Interviewer: This site on Cas2, a bacterial CRISPR-associated endoribonuclease, mixes lysines and arginines with exposed nonpolar groups. How does an antibody Fv accommodate both?

The target: MRQTYVVAYDISDPKRLRKVYKTMRGYGEHVQLSVFRCELTEMERLELRGKLGEIIHHREDQVLFVDVGPAHGRAMTSFSSIGRPYGQAPLLAIVV

The starting Fv: VH: QVQLQESGPGLVKPSQTLSLTCSFSGFSLDDDDIGVGWIRQPSGKGLEWLAYIDADGFTDYNPSLKSRLTISKDTSKNQVSLKITSVTAADTAVYFCARGDFLAYDYWGQGTLVTVSS VL: DIQMTQSTSSLSASVGDRVTITCRASQRISNYLAWYQQKPGKAVKLLIYYASNLQSGVPSRFSGSGSGTDYTLTISSLQQEDFATYFCQQFLFFPLTFGQGTKLEIK

Co-folded model of the target and the binder:
């Protein structure tokens, strides 16, 4: 079962930031700044947490996972915006 | 000493596939911070980013051209290649390859002119 | 996608002048901004990376500044060899994007 996550990060080092960004591109849609929308199974969530854990500095950096519900349910309607419109699209494949 | 050199056909007919090769020395695409990008410049115009590939195999493309572009690497030969399908006169430009770290394109090739003409 | 805007397409100045070229990003790019110099018949040259760091071998008259969305390249005392086109580029998010360029002409 897939859950939708908002993953937001604050990485203090440019090299680590680039590695986190590239990792997140394999797991979800870049929304803005350091924020991604991901549709993840439990296995994919654990895999992503493991990869990010190998990259980040555990005292200086932060990654937040916000579970917004099942991908085919409430999460489809949980995002709204003002200013530049946010358009949701189905995620097809997560990792390559 | 880092060096990059583009090679291409010079002249390509419309509808054909343009194949470009970037040969480089002084670095390898086995460092996870290093990648190679392709940039083009039509005569008298600005720089247009086309594609990027890095040591990890991460790739991305200019979205307006994505369906026509393929970037690939041959790490053992120190080469990166770009293919552009279905070319038109709008693809006439000087094509550059450049090495990128996580901050910038720090070394560029001299560029190779490609003309699309009947 | 992040658009990079160089509002001045062409600029004329004299040798010895202080010249400032501006670049604006359509959203914050966290100093992931590079400046390049392109001279006719020569390879593109990196001048500044991470908004303010001078690339090795670049004369100290070049400097970069700015943050957020607004960035500048400054040449403190213009030399004859600085006739060129200058591009900014963001390197934070794909697709990577360049400004339109500012052509610096020496009077």
């Amino acid at each position: 079962m897939r859950q939708t996550y908002v993953v937001a990060y604050d990485i203090s080092d440019p090299k680590r930031l680039r590695k986190v960004y590239k990792t997140m591109r394999g797991y979800g849609e870049h929304v803005q700044l350091s924020v991604f929308r991901c549709e993840l199974t439990e296995m994919e969530r654990l895999e992503l947490r493991g990869k990010l854990g190998e990259i980040i500095h555990h005292r200086e950096d932060q990654v937040l996972f916000v579970d917004v519900g099942p991908a085919h349910g409430r999460a489809m309607t949980s995002f709204s915006s003002i200013g530049r419109p946010y358009g949701q699209a189905p995620l097809l494949a997560i990792v390559v | 000493q880092v060096q990059l050199q583009e090679s291409g056909p010079g002249l390509v007919k419309p509808s054909q596939t343009l194949s470009l090769t970037c040969s480089f020395s002084g670095f390898s695409l086995d460092d996870d911070d290093i990648g190679v990008g392709w940039i083009r410049q039509p005569s008298g115009k600005g720089l247009e980013w086309l594609a990027y590939i890095d040591a990890d195999g991460f790739t991305d493309y200019n979205p307006s051209l994505k369906s026509r572009l393929t970037i690939s690497k041959d790490t053992s030969k120190n080469q990166v290649s770009l293919k552009i399908t279905s070319v038109t006169a709008a693809d006439t430009a000087v094509y550059f390859c450049a090495r990128g770290d996580f901050l910038a394109y720090d070394y560029w090739g001299q560029g190779t002119l490609v003309t699309v003409s009947s | 996608d992040i658009q990079m805007t160089q509002s001045t397409s062409s600029l004329s100045a004299s040798v010895g002048d202080r010249v400032t070229i501006t670049c604006r990003a359509s959203q914050r790019i966290s100093n992931y901004l590079a400046w390049y110099q392109q001279k006719p018949g020569k390879a593109v040259k990196l001048l500044i990376y991470y908004a303010s760091n001078l690339q090795s071998g670049v004369p100290s008259r070049f400097s970069g500044s700015g943050s957020g969305t607004d960035y500048t390249l400054t040449i403190s005392s213009l030399q004859q060899e600085d006739f060129a086109t200058y591009f900014c580029q963001q390197f934070l998010f794909f697709p990577l994007t360049f400004g339109q360029g500012t052509k610096l002409e020496i009077k």

Designer: HC and LC mark the binder's heavy and light chains, each numbered sequentially; unmarked residues are the target's. Initially, HC aspartates pair with K15, K19, K22 and R25, while aromatic rings meet P14, R18 and Y21. Every structure and effect here is computed, and none is confirmed by experiment.

Interviewer: What do HC F58D and HC L103D do?

Designer: Predicted affinity is far lower. In the parent, HC F58 lies against K22 and R25, and HC L103 grazes P14. The variant has no reliable pose, but charge may be a poor substitute for that packing.

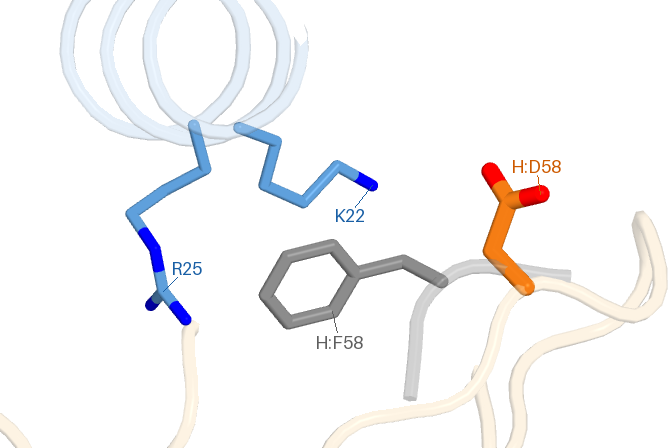
HC F58D on the parent's pose near K22 and R25, with the old side chain gray, the new orange and target residues blue. Only one of the repeated predictions is pictured each time, with dashes for its possible hydrogen bonds; the text follows the consensus of the predictions, so the two can differ.

Interviewer: And HC D32E, HC F102S and LC S30R?

Designer: The calculation favors them, making this the parent. HC E32 keeps the K19 salt bridge and adds packing, plausibly through its extra methylene. HC S102 retains P14 and R18 but leaves K15. LC R30 hydrogen-bonds to the I11 backbone, where serine had no steady partner. Together they apparently outweigh lost contacts elsewhere, including two LC backbone hydrogen bonds.

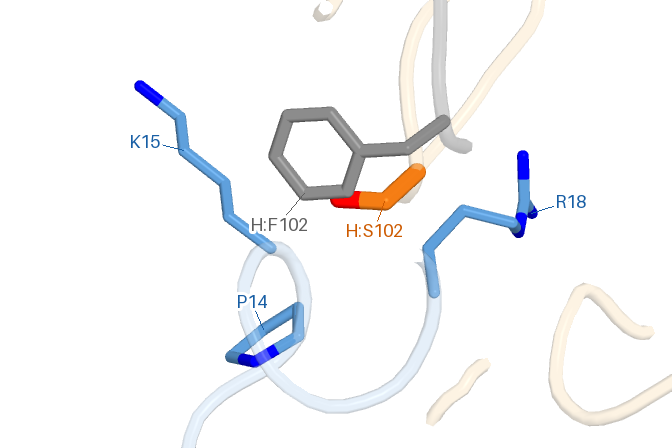
HC F102S beside P14, K15 and R18.

Interviewer: What about HC D60I with HC L103Y?

Designer: They are strongly disfavored, and the Fv cannot be placed confidently. Isoleucine cannot keep HC D60's salt bridge to R25, and tyrosine may crowd P14, where leucine fits.

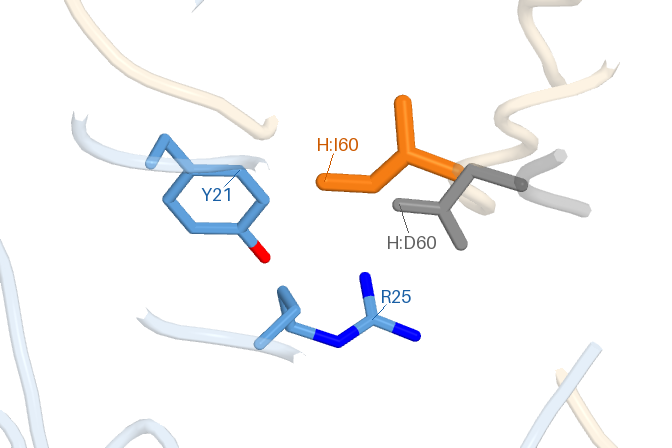
HC D60I near Y21 and R25.

Interviewer: HC E32F with LC R30I?

Designer: Predicted affinity is lower. HC F32 trades the K19 salt bridge for packing against K19 and I55, while LC I30 exchanges the I11 hydrogen bond for contact with L33. The pose shifts, and HC D56 loses K22. The added packing seems not to repay those polar losses.

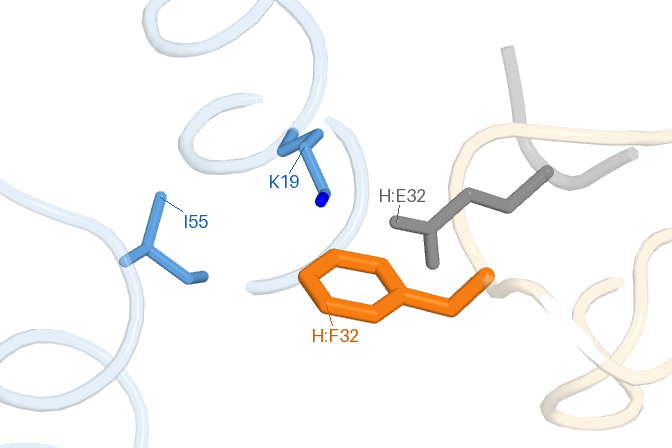
HC E32F with K19 and I55.

Interviewer: How do HC D54Q and HC S102F fare?

Designer: Predicted affinity is much lower, with no dependable pose. Glutamine removes a charge paired with K22, a likelier cause than the phenylalanine, which sits against P14, K15 and R18 in the starting design.

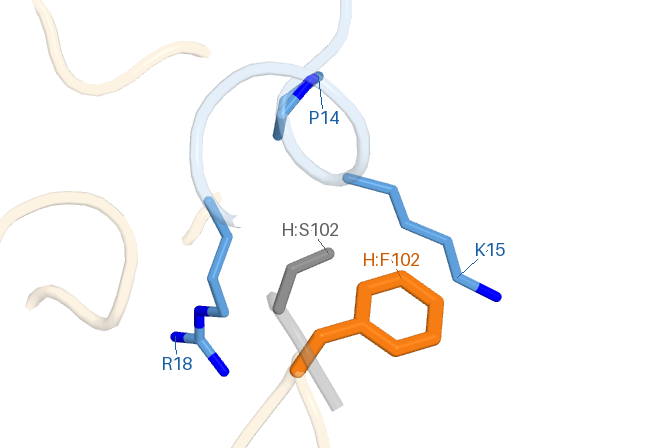
HC S102F beside P14, K15 and R18.

Interviewer: HC D33R plus HC Y52W?

Designer: The calculation heavily disfavors the pair and yields no trustworthy structure. HC D33 pairs with K15, which arginine would probably repel. Tryptophan also adds bulk where HC Y52 only brushes R18.

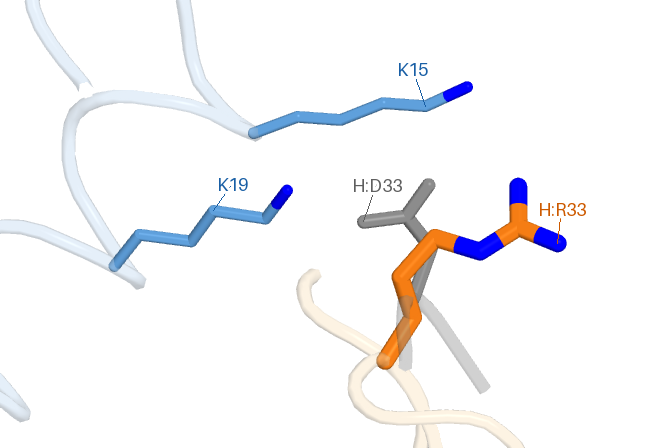
HC D33R near K15 and K19.

Interviewer: What happens with LC L92I and LC F93Q?

Designer: Predicted affinity is higher, and both carry forward. Each position still contacts L33. LC Q93 gives up the ring's packing against Y21 and S34 but hydrogen-bonds to H30, suggesting that this spot accommodates a polar group.

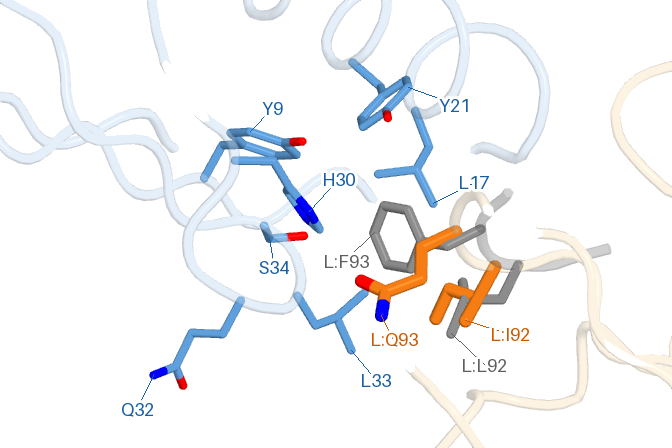
LC L92I and LC F93Q amid Y21, H30, L33 and S34.

Interviewer: HC D33E, HC F58D and HC S102F?

Designer: This variant is strongly disfavored and lacks a convincing pose. It lengthens K15's partner, enlarges the residue beside P14 and R18, and removes the ring covering Y21, K22 and R25. Any of these could contribute.

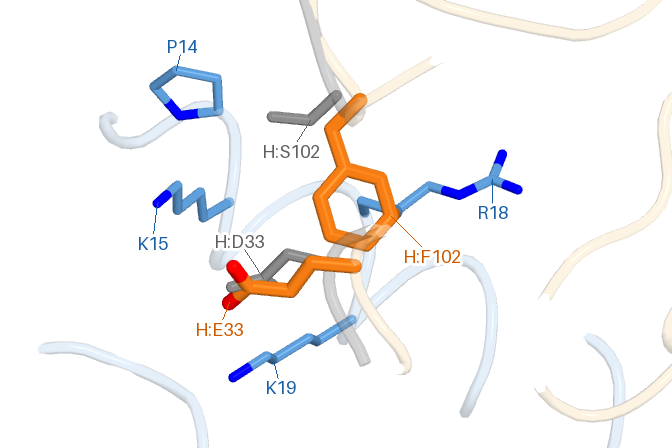
HC S102F and HC D33E with P14, K15, R18 and K19.

Interviewer: And LC F91W with LC F94D?

Designer: Predicted affinity is far lower. LC W91 loses phenylalanine's marginal touch on R18. LC D94 gains a salt bridge to R25 but abandons R18, while HC F58 and HC D60 lose Y21. The new charge pair apparently cannot compensate.

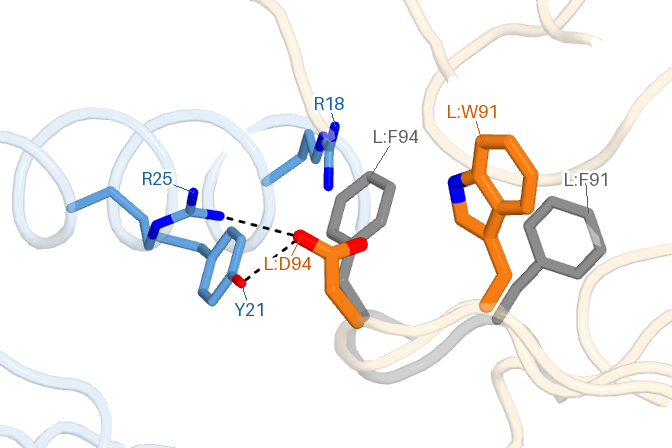
LC F94D and LC F91W near R18, Y21 and R25.

Interviewer: What of HC E32D, HC S102G and LC I92L?

Designer: They are sharply disfavored, leaving the pose uncertain. Two restore starting residues beside K19 and L33. Glycine removes the side chain by P14 and R18 and may loosen the loop.

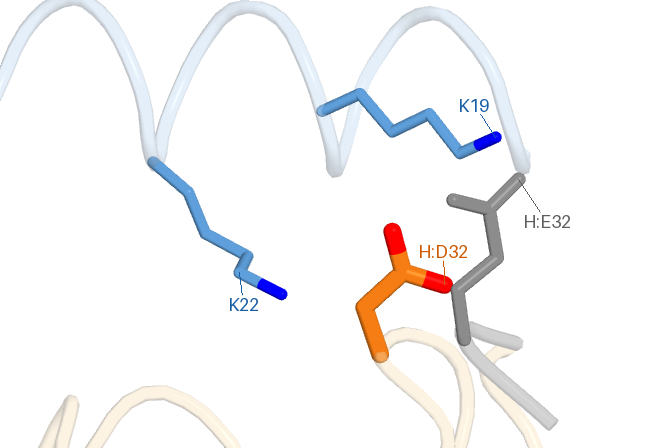
HC E32D near K19 and K22.

Interviewer: HC F58Y, HC D60W and LC Q27L?

Designer: Predicted affinity is much lower, and no credible complex emerges. Tryptophan replaces an aspartate bonded to both Y21 and R25. That looks more disruptive than adding a hydroxyl to HC F58 or changing LC Q27, which merely skims L33.

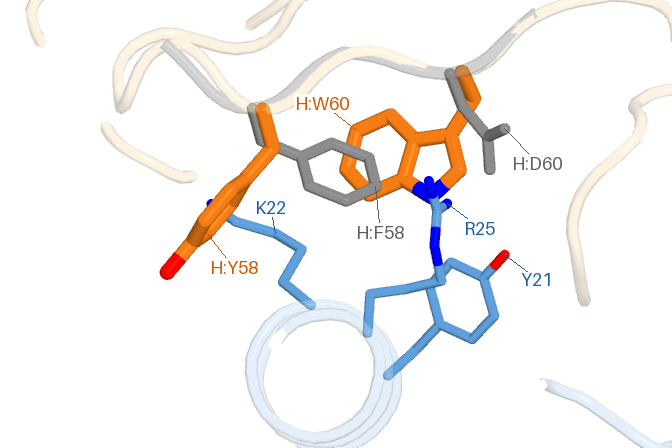
HC F58Y and HC D60W on the parent's pose, with Y21, K22 and R25.

Interviewer: How about LC Q27F, LC R30H and LC F94D?

Designer: The calculation strongly disfavors them. LC F27 gains packing against L33, but LC H30 loses the I11 hydrogen bond. LC D94 hydrogen-bonds to Y21 while HC D60 stops doing so, and the ring's packing against R18 and Y21 disappears.

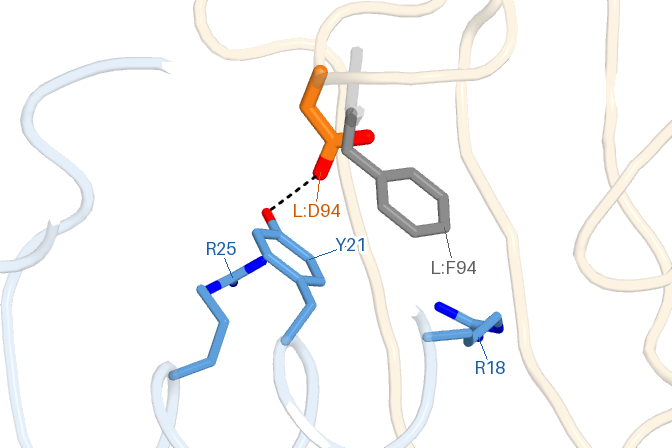
LC F94D beside R18, Y21 and R25.

Interviewer: HC D30T together with LC Y32L?

Designer: Predicted affinity is higher, so this becomes the parent. HC position 30 has no steady contact either way. LC L32 keeps P14 but releases L17, and LC Y50 gains packing against P14. These contacts do not clearly explain the improvement.

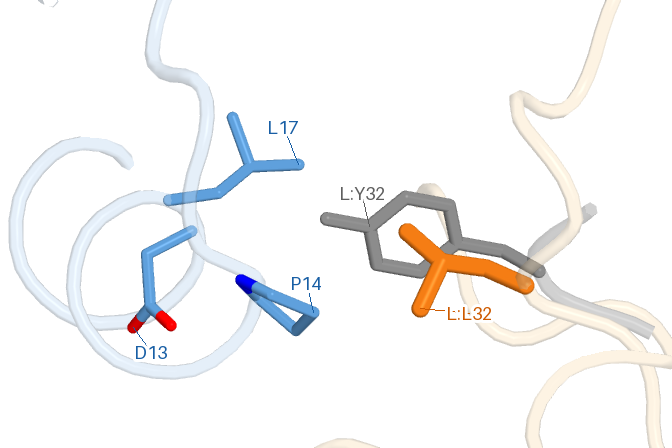
LC Y32L near D13, P14 and L17.

Interviewer: What about reverting with HC E32D, HC S102F and LC L32Y?

Designer: That is disfavored. The rings regain K15 and L17, but HC D32 now only grazes K19 and K22. The lost salt bridge may matter more than the recovered packing.

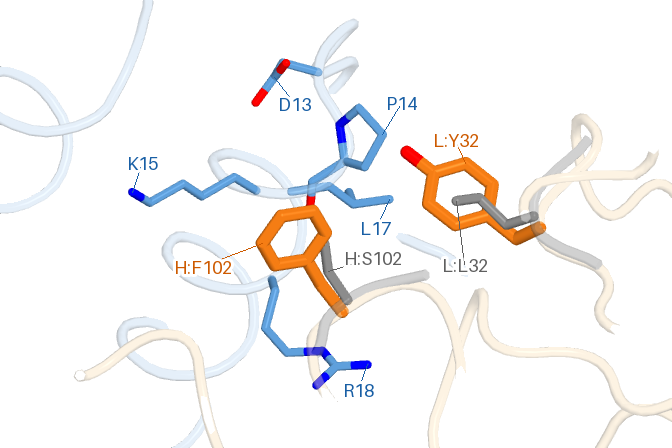
HC S102F and LC L32Y around P14, K15, L17 and R18.

Interviewer: And HC D101K, LC R30K and LC I92L?

Designer: Predicted affinity is far lower. LC K30 keeps the I11 bond and adds a salt bridge to D10, and LC L92 still meets L33. However, HC K101 loses aspartate's faint R18 contact, and HC S102 leaves P14 and R18. Positive charge near R18 may displace that loop.

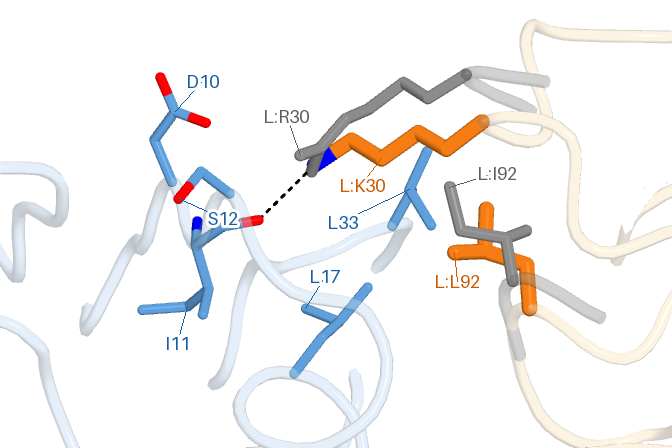
LC R30K and LC I92L with D10, I11 and L33.

Interviewer: Which design comes out best overall?

Designer: The one carrying HC D30T, HC D32E, HC F102S, LC S30R, LC Y32L, LC L92I and LC F93Q. Its predicted affinity is far higher than the starting design's, and its modelled interface is confident.

Its sequence: VH: QVQLQESGPGLVKPSQTLSLTCSFSGFSLTDEDIGVGWIRQPSGKGLEWLAYIDADGFTDYNPSLKSRLTISKDTSKNQVSLKITSVTAADTAVYFCARGDSLAYDYWGQGTLVTVSS VL: DIQMTQSTSSLSASVGDRVTITCRASQRIRNLLAWYQQKPGKAVKLLIYYASNLQSGVPSRFSGSGSGTDYTLTISSLQQEDFATYFCQQFIQFPLTFGQGTKLEIK

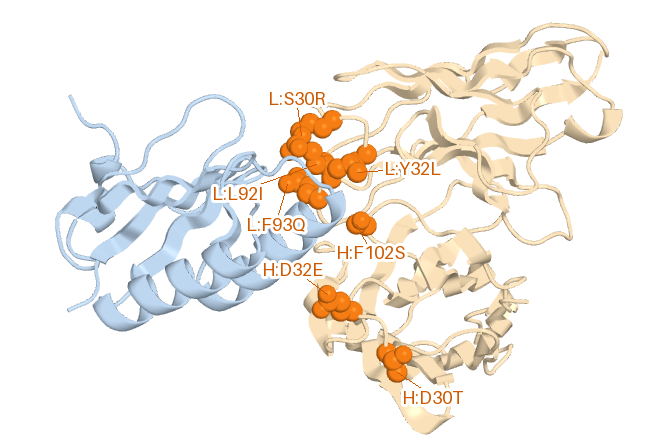
The final complex, with the target pale blue, the binder pale orange and mutated side chains as orange spheres.

Interviewer: So what does this target want from a binder?

Designer: The mutations come in groups, so individual preferences are inferences. The predictions favor acids facing the basic helix: HC E32 for K19, HC D33 for K15, HC D54 and HC D56 for K22, and HC D60 for R25. They favor rings at HC 58 and LC 94 around Y21, and compact HC S102 and LC L32 beside P14, along with HC L103. LC R30 reaches the I11 backbone, while LC I92 and LC Q93 cover L33.

They disfavor variants that remove those acids, add positive charge at HC 33 or HC 101, or replace either ring with aspartate. Even this positively charged surface appears to need nonpolar packing between its salt bridges.